Interviewer: What surface does this binder cover?

Designer: A largely hydrophobic patch on a DinB family protein from Bacteroidota, where helices rich in phenylalanine, methionine and leucine meet a lysine-rich loop. The binder is a three-helix minibinder of 66 residues. Nothing here is measured in a lab: structures and outcomes are all computed.

Interviewer: The target sequence is MKDPVFIQQMIQYGREAGEKVKQEFSTITPQQLNWKPGEDNWSIGQCLDHLILSDCAYFPTFKKIAEGEFKESFWENWSPFGGFFGRMMVFLLQEKVKKKMNAPKKLLPSESKIEPEILERFQKHLDSFIEYINDCRMVDIDKTHITSPVSGFVTYSLRNTIKFLVQHEHRHINQAIKIKNNKNFPV

The starting binder is SQAARDVASRRQFIDVFADFSEEGDEEAANLLRGSRAMLAHVEREPESPRAKQYLAGISLVASFVS

Each step mutates the incumbent, the best design so far. We begin with glutamine 12 to threonine, alanine 56 to leucine and serine 59 to glutamate. What do the old residues do?

Designer: Gln12 lies against the target's Met101 and hydrogen-bonds to its Asn102 backbone, Ala56 grazes its Ser151 and Val154, and Ser59 has no steady partner. Predicted affinity is about unchanged, so the incumbent stays. Thr12 loses the hydrogen bond, while Leu56 reaches the target's Phe153, possibly offsetting losses.

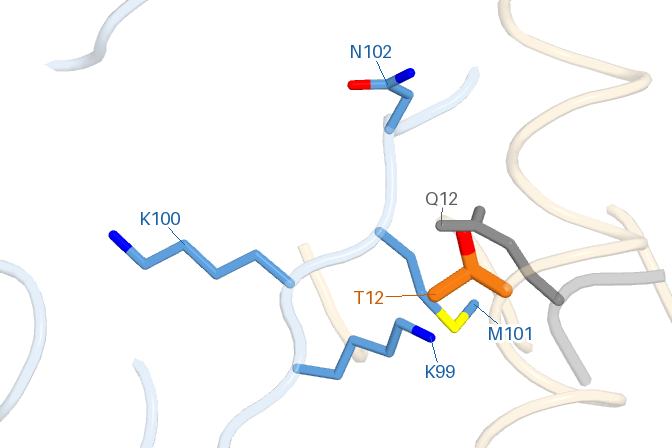
Glutamine 12 to threonine near Met101 and Asn102, with the old side chain gray, the new one orange and target residues blue. The close-ups each come from a single predicted structure, whose polar contacts are dashed; the text follows the consensus of the predictions, so the two can differ.

Interviewer: What about glutamine 12 to glutamate, with serine 59 to arginine?

Designer: Again Gln12 starts beside the target's Met101 and Asn102, and Ser59 is free. The calculation has no real preference. Glu12 keeps the backbone hydrogen bond and Arg59 only brushes the target's Pro104, so both sites seem tolerant.

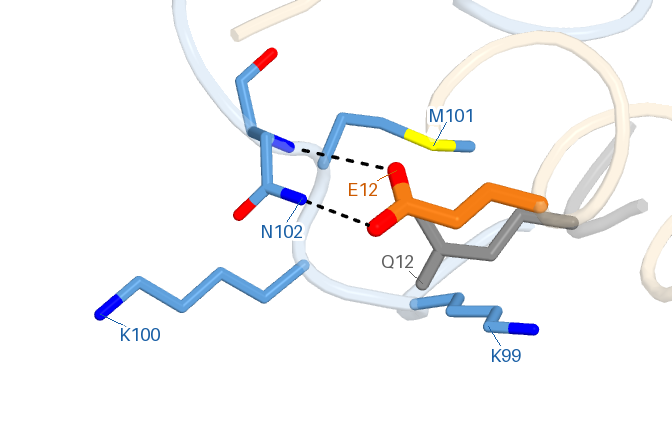
Glutamine 12 to glutamate beside the target's Met101 and Asn102.

Interviewer: Phenylalanine 20 to tryptophan, aspartate 25 to proline and arginine 50 to glutamine?

Designer: Phe20, in helix 1, nestles among the target's Phe91, Lys96 and Val97. Asp25, in the following loop, touches Phe91 and forms a salt bridge with Lys96. Arg50 meets the target's Phe81. This variant underperforms badly in silico, with no reliable placement. Proline cannot make that salt bridge and tryptophan may be too large, but the causes are inseparable.

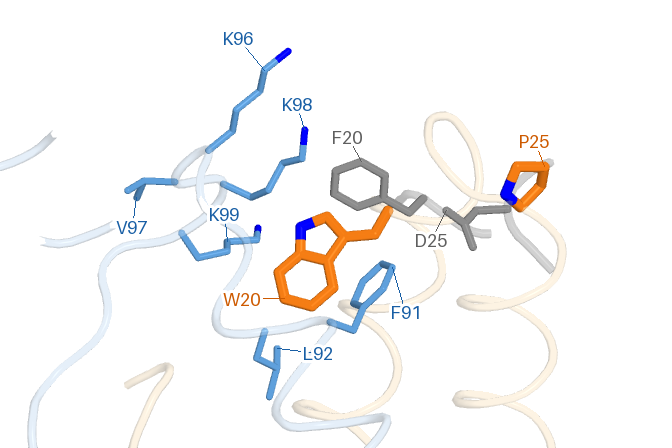
Phenylalanine 20 to tryptophan and aspartate 25 to proline near the target's Phe91, Lys96 and Val97.

Interviewer: In helix 2, glutamate 27 to leucine and leucine 31 to phenylalanine?

Designer: Glu27 pairs with the target's Arg87, and Leu31 sits among its Phe84, Arg87, Met88 and Phe91. The modelled interaction gets much weaker. Phe31 keeps those neighbors, but Leu27 has no steady contact. The lost charge pair, the bulkier ring or both could explain it.

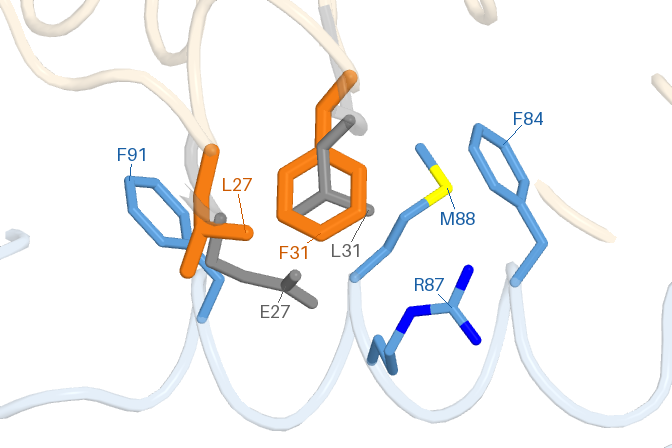
Leucine 31 to phenylalanine and glutamate 27 to leucine by the target's Phe84, Arg87, Met88 and Phe91.

Interviewer: Alanine 28 to glycine and alanine 62 to leucine?

Designer: Ala28 rests on the target's Phe91, and Ala62 on its Pro104. The result is level with the incumbent in silico. Gly28 nearly loses Phe91 while Leu62 adds the target's Met101, perhaps an even trade.

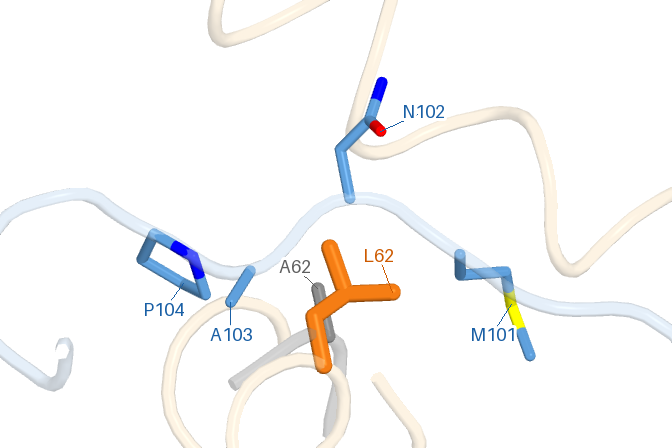
Alanine 62 to leucine near the target's Met101 and Pro104.

Interviewer: Valine 16 to isoleucine and phenylalanine 64 to tyrosine?

Designer: Val16 contacts the target's Leu92 and Lys99. Phe64, in helix 3, lies among its Met89, Phe164, Leu165 and His168. Predicted affinity is higher, and this becomes the incumbent. Ile16 extends to the target's Val97, while Tyr64 keeps most of the ring contacts and hydrogen-bonds to the target's Tyr58. A hydroxyl plausibly suits a hydrophobic pocket that offers a polar partner, though either mutation could be responsible.

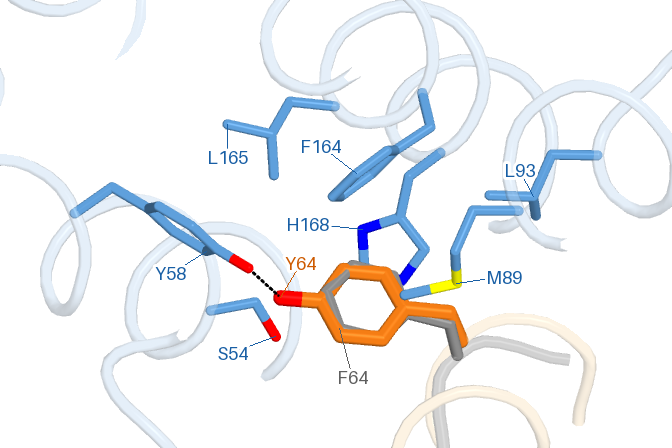
Phenylalanine 64 to tyrosine among the target's Tyr58, Met89, Phe164 and His168.

Interviewer: Phenylalanine 13 to isoleucine and tyrosine 54 to aspartate?

Designer: Phe13 touches the target's Met88 and Met101, and Tyr54 skims its Phe81 and Phe85. The pair is strongly disfavored by the calculation, and the docking is uncertain. A charge beside those aromatic rings may be costly, or Tyr54 may support the binder's fold.

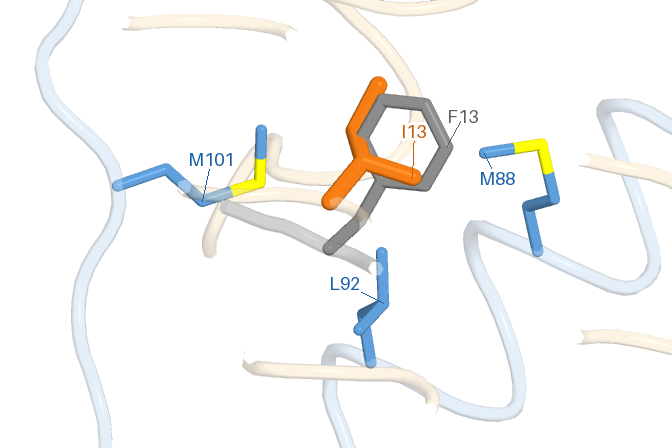
Phenylalanine 13 to isoleucine, laid onto the earlier pose, by the target's Met88, Leu92 and Met101.

Interviewer: Phenylalanine 17 to asparagine, leucine 31 to tyrosine and methionine 38 to phenylalanine?

Designer: Phe17 covers the target's Met88, Phe91 and Leu92, Leu31 adjoins it on the same target helix, and Met38 meets the target's Phe84 and Phe85. Predicted affinity is far lower, with no trustworthy arrangement. Asparagine probably covers this greasy surface poorly, and the new rings may crowd it.

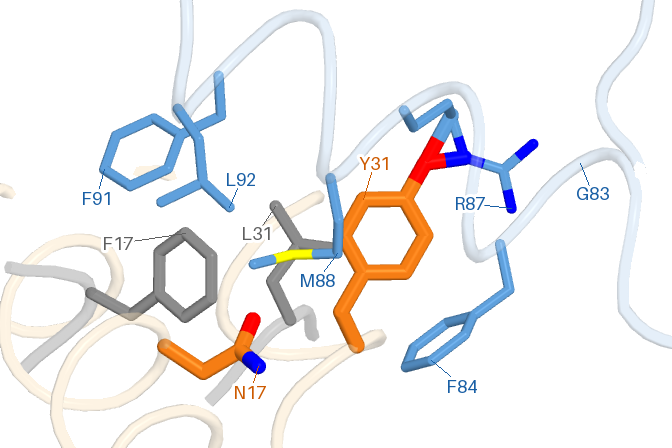
Leucine 31 to tyrosine and phenylalanine 17 to asparagine near the target's Phe84, Met88, Phe91 and Leu92.

Interviewer: Phenylalanine 20 to glutamine, serine 35 to alanine and serine 66 to glutamine?

Designer: Phe20 occupies its niche by the target's Phe91, Lys96 and Val97. Ser35 grazes the target's Phe84 and Met88, and the terminal Ser66 touches its Ala103. The modelled interaction weakens sharply. Gln66 finds the target's Trp42 and Met101 backbone, but Gln20 retains only Phe91, and the binder's Asp25 loses its salt bridge. The ring may help organize that corner.

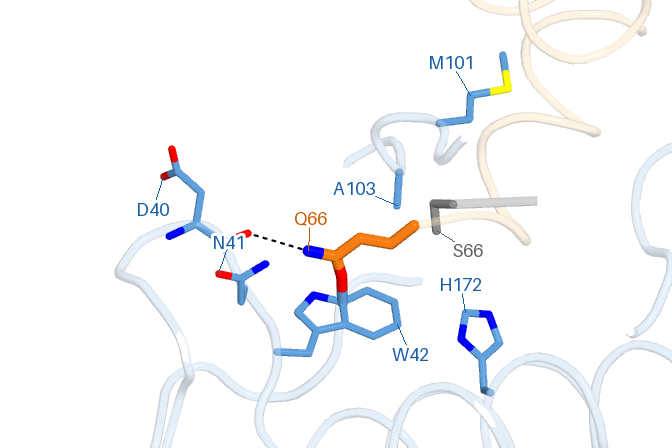
Serine 66 to glutamine near the target's Trp42, Met101 and Ala103.

Interviewer: Serine 35 to alanine again, with arginine 50 to histidine and serine 63 to aspartate?

Designer: Ser35 and Arg50 lightly touch the target near Phe84 and Phe81, while Ser63 lies against its Leu107. This one underperforms in silico. All the replacements make only glancing contacts, Asp63 with the target's Pro104, Lys105 and Lys106. Nearby lysines apparently do not guarantee an acid a salt bridge.

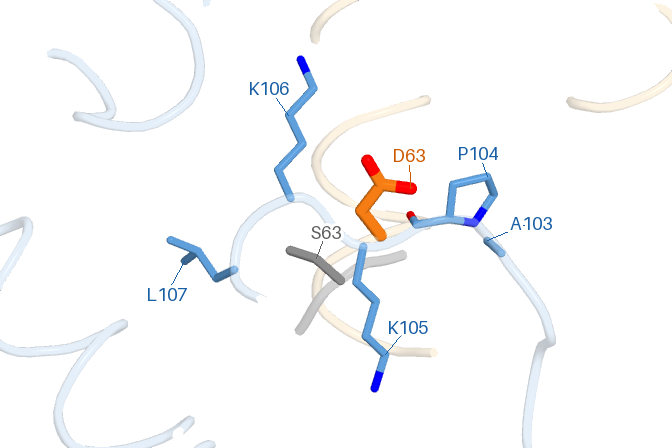
Serine 63 to aspartate beside the target's Pro104, Lys105, Lys106 and Leu107.

Interviewer: Phenylalanine 13 to isoleucine, this time with leucine 60 to valine?

Designer: Phe13 meets the target's Met88 and Met101, and Leu60 its Met89, Val150 and Val154. Predicted affinity holds about steady, and neither is carried forward. Ile13 keeps both methionines, and Val60 gives up Met89. Since isoleucine is tolerated here, Asp54 becomes the likelier cause of the earlier drop.

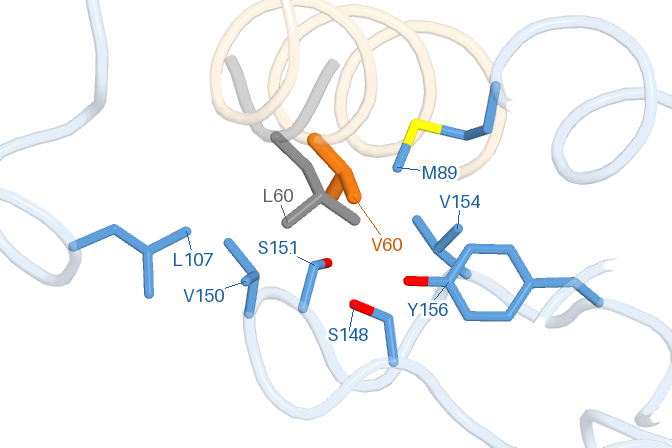
Leucine 60 to valine near the target's Met89, Val150 and Val154.

Interviewer: Phenylalanine 17 to glutamate and glycine 57 to threonine?

Designer: Phe17 spans the target's Met88, Phe91 and Leu92, and Gly57 passes close to its Phe85 and Val154. The calculation heavily disfavors the variant and gives no dependable complex. Burying a charge is expensive, and threonine may not fit where glycine does.

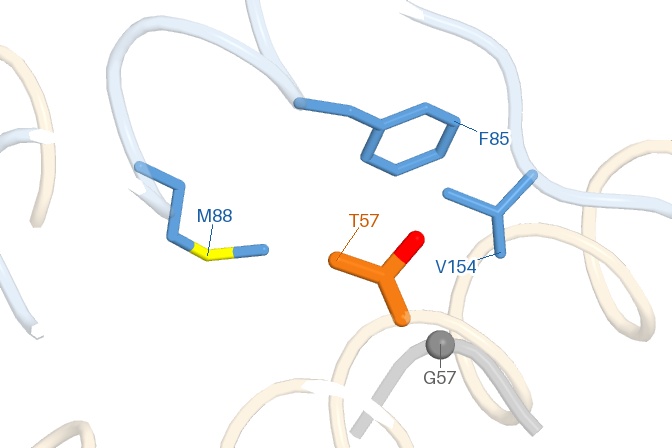
Glycine 57 to threonine by the target's Phe85, Met88 and Val154.

Interviewer: Phenylalanine 20 to methionine and aspartate 25 to leucine?

Designer: Both originals contact the target's Phe91 and Lys96, Asp25 through its salt bridge. Predicted affinity falls a long way, and the binder's position is unresolved. Hydrophobicity alone seems a poor substitute for a ring and a charge pair.

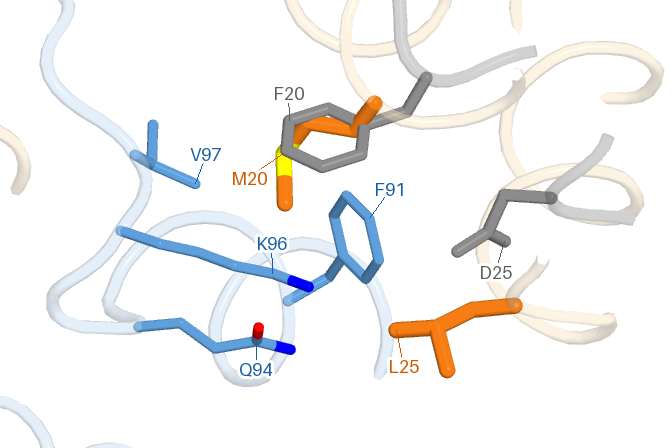
Phenylalanine 20 to methionine and aspartate 25 to leucine near the target's Phe91, Lys96 and Val97.

Interviewer: Glutamate 45 to phenylalanine, leucine 60 to valine and valine 65 to alanine?

Designer: Glu45, in a loop, has no steady partner. Leu60 touches the target's Met89, Val150 and Val154. Val65 contacts its Leu92, Leu93 and Met101, with backbone hydrogen bonds to Met101 and Arg171. The variant outperforms the incumbent in silico and replaces it. Ala65 keeps those bonds but sheds the leucines, Val60 retains only Val150, and Phe45 stays clear of the target. The contacts do not explain the gain.

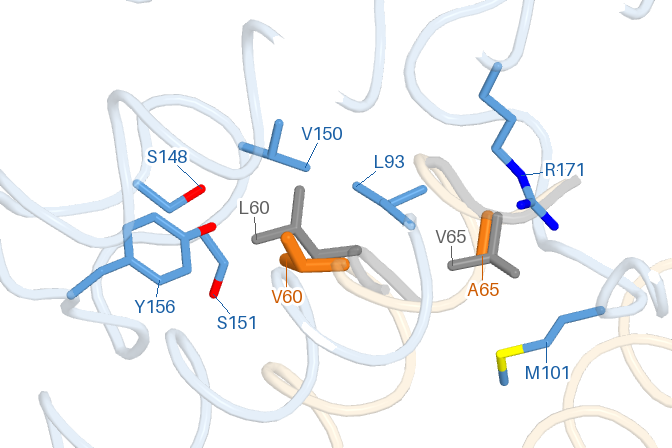
Valine 65 to alanine and leucine 60 to valine near the target's Met101, Val150 and Arg171.

Interviewer: Phenylalanine 20 to leucine and leucine 31 to tyrosine?

Designer: The originals flank the target's Phe91, with Leu31 also against its Arg87. The modelled interaction becomes far weaker. Tyr31 hydrogen-bonds to the Arg87 backbone, but the binder's Glu27 loses its salt bridge there, and Leu20 misses the target's Lys96. Shape seems to matter on both sides of Phe91.

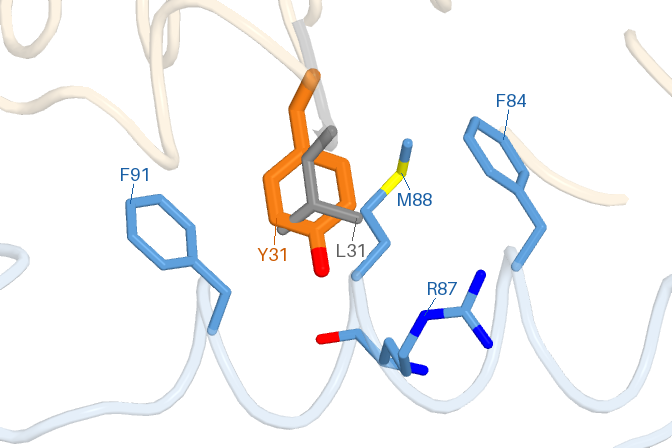
Leucine 31 to tyrosine among the target's Phe84, Arg87, Met88 and Phe91.

Interviewer: Phenylalanine 13 to tyrosine, phenylalanine 20 to aspartate and alanine 65 to leucine?

Designer: Phe13 contacts the target's Met88, Leu92 and Met101, Phe20 holds its Phe91 niche, and Ala65 bonds through its backbone to Met101 and Arg171. Predicted affinity is much lower. The binder shifts, Tyr13 loses steady contact and Leu65 loses those bonds. Asp20 pairs with the target's Lys98, which apparently cannot compensate.

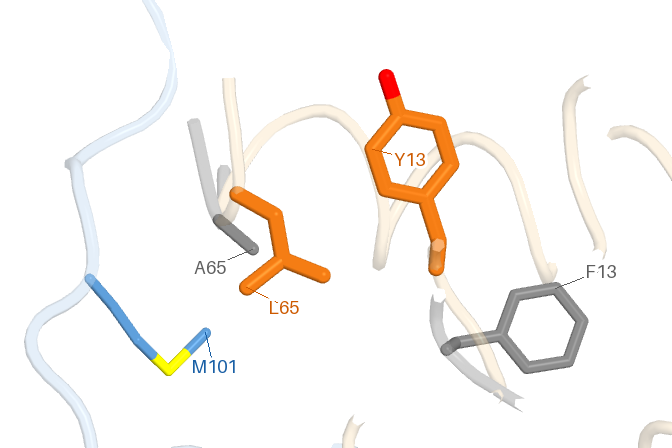
Alanine 65 to leucine and phenylalanine 13 to tyrosine near the target's Met101, with the old binder laid onto the new pose.

Interviewer: Arginine 10 to leucine, phenylalanine 13 to isoleucine and proline 49 to arginine?

Designer: Of these, only Phe13 steadily touches the target, at Met88, Leu92 and Met101. The combination is favored by the calculation and becomes the incumbent. Ile13 keeps the same partners, Leu10 and Arg49 have none, and the binder's Ser59 and Val60 now reach the target's Lys106. The helices may settle differently, but no single mutation earns the credit.

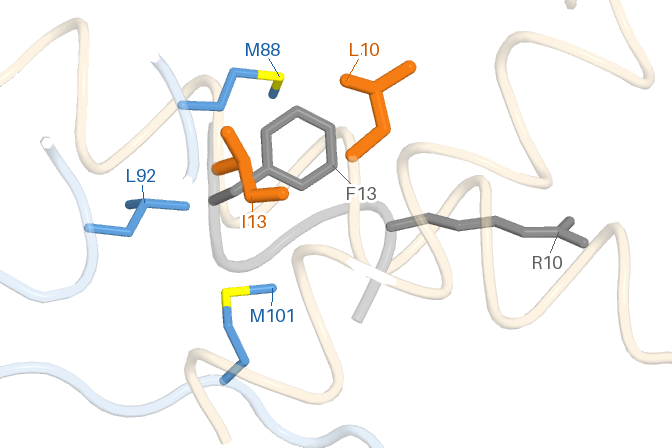
Phenylalanine 13 to isoleucine and arginine 10 to leucine, with the target's Met88, Leu92 and Met101.

Interviewer: Phenylalanine 17 to glutamate and tyrosine 64 to glutamate?

Designer: Phe17 covers the target's Met88, Phe91 and Leu92. Tyr64 bonds to its Tyr58 and contacts Met89, Phe164 and His168. The variant underperforms by a wide margin in silico. Glu17 finds the target's Gln94 and Lys98 but leaves Met88 and Leu92, while Glu64 loses Tyr58, Phe164 and His168. New polar contacts probably cannot repay the lost hydrophobic burial.

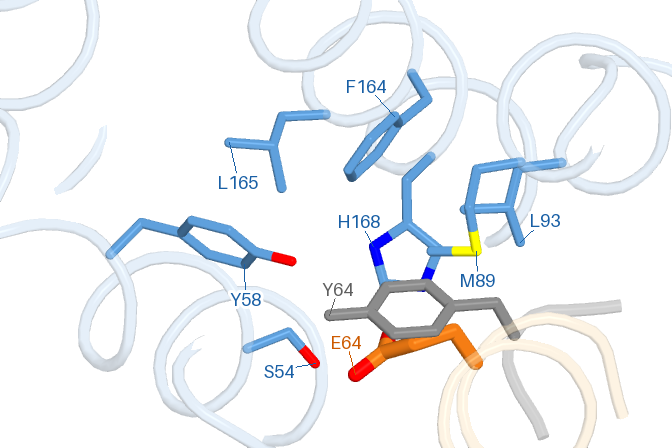
Tyrosine 64 to glutamate among the target's Tyr58, Met89, Phe164 and His168.

Interviewer: Which design comes out best overall?

Designer: The incumbent, carrying Leu10, Ile13, Ile16, Phe45, Arg49, Val60, Tyr64 and Ala65. Its modelled interface is confident and it far outperforms the start in silico, though real binding is unknown.

Its sequence is SQAARDVASLRQIIDIFADFSEEGDEEAANLLRGSRAMLAHVERFPESRRAKQYLAGISVVASYAS

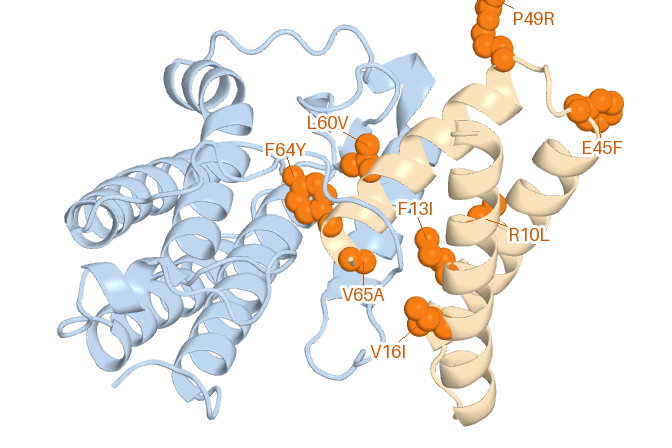
The final complex, with the target pale blue, the binder pale orange and side chains that differ from the start as orange spheres.

Interviewer: What does this target want from a binder?

Designer: The predictions favor close hydrophobic cover of the target's Met88, Phe91 and Leu92: on the binder, phenylalanines at 17 and 20, leucine at 31, isoleucine at 16, and isoleucine or phenylalanine at 13. At the rim, they favor binder Asp25 and Glu27 facing the target's Lys96 and Arg87. In helix 3, they favor tyrosine at 64 reaching the target's Tyr58, with small side chains sufficient at 60 and 65. They disfavor variants with polar residues at 17, any tested replacement at 20, rings at 31, acids at 54 or 64, or the rim charges removed. Because these mutations come in groups, each preference remains an inference.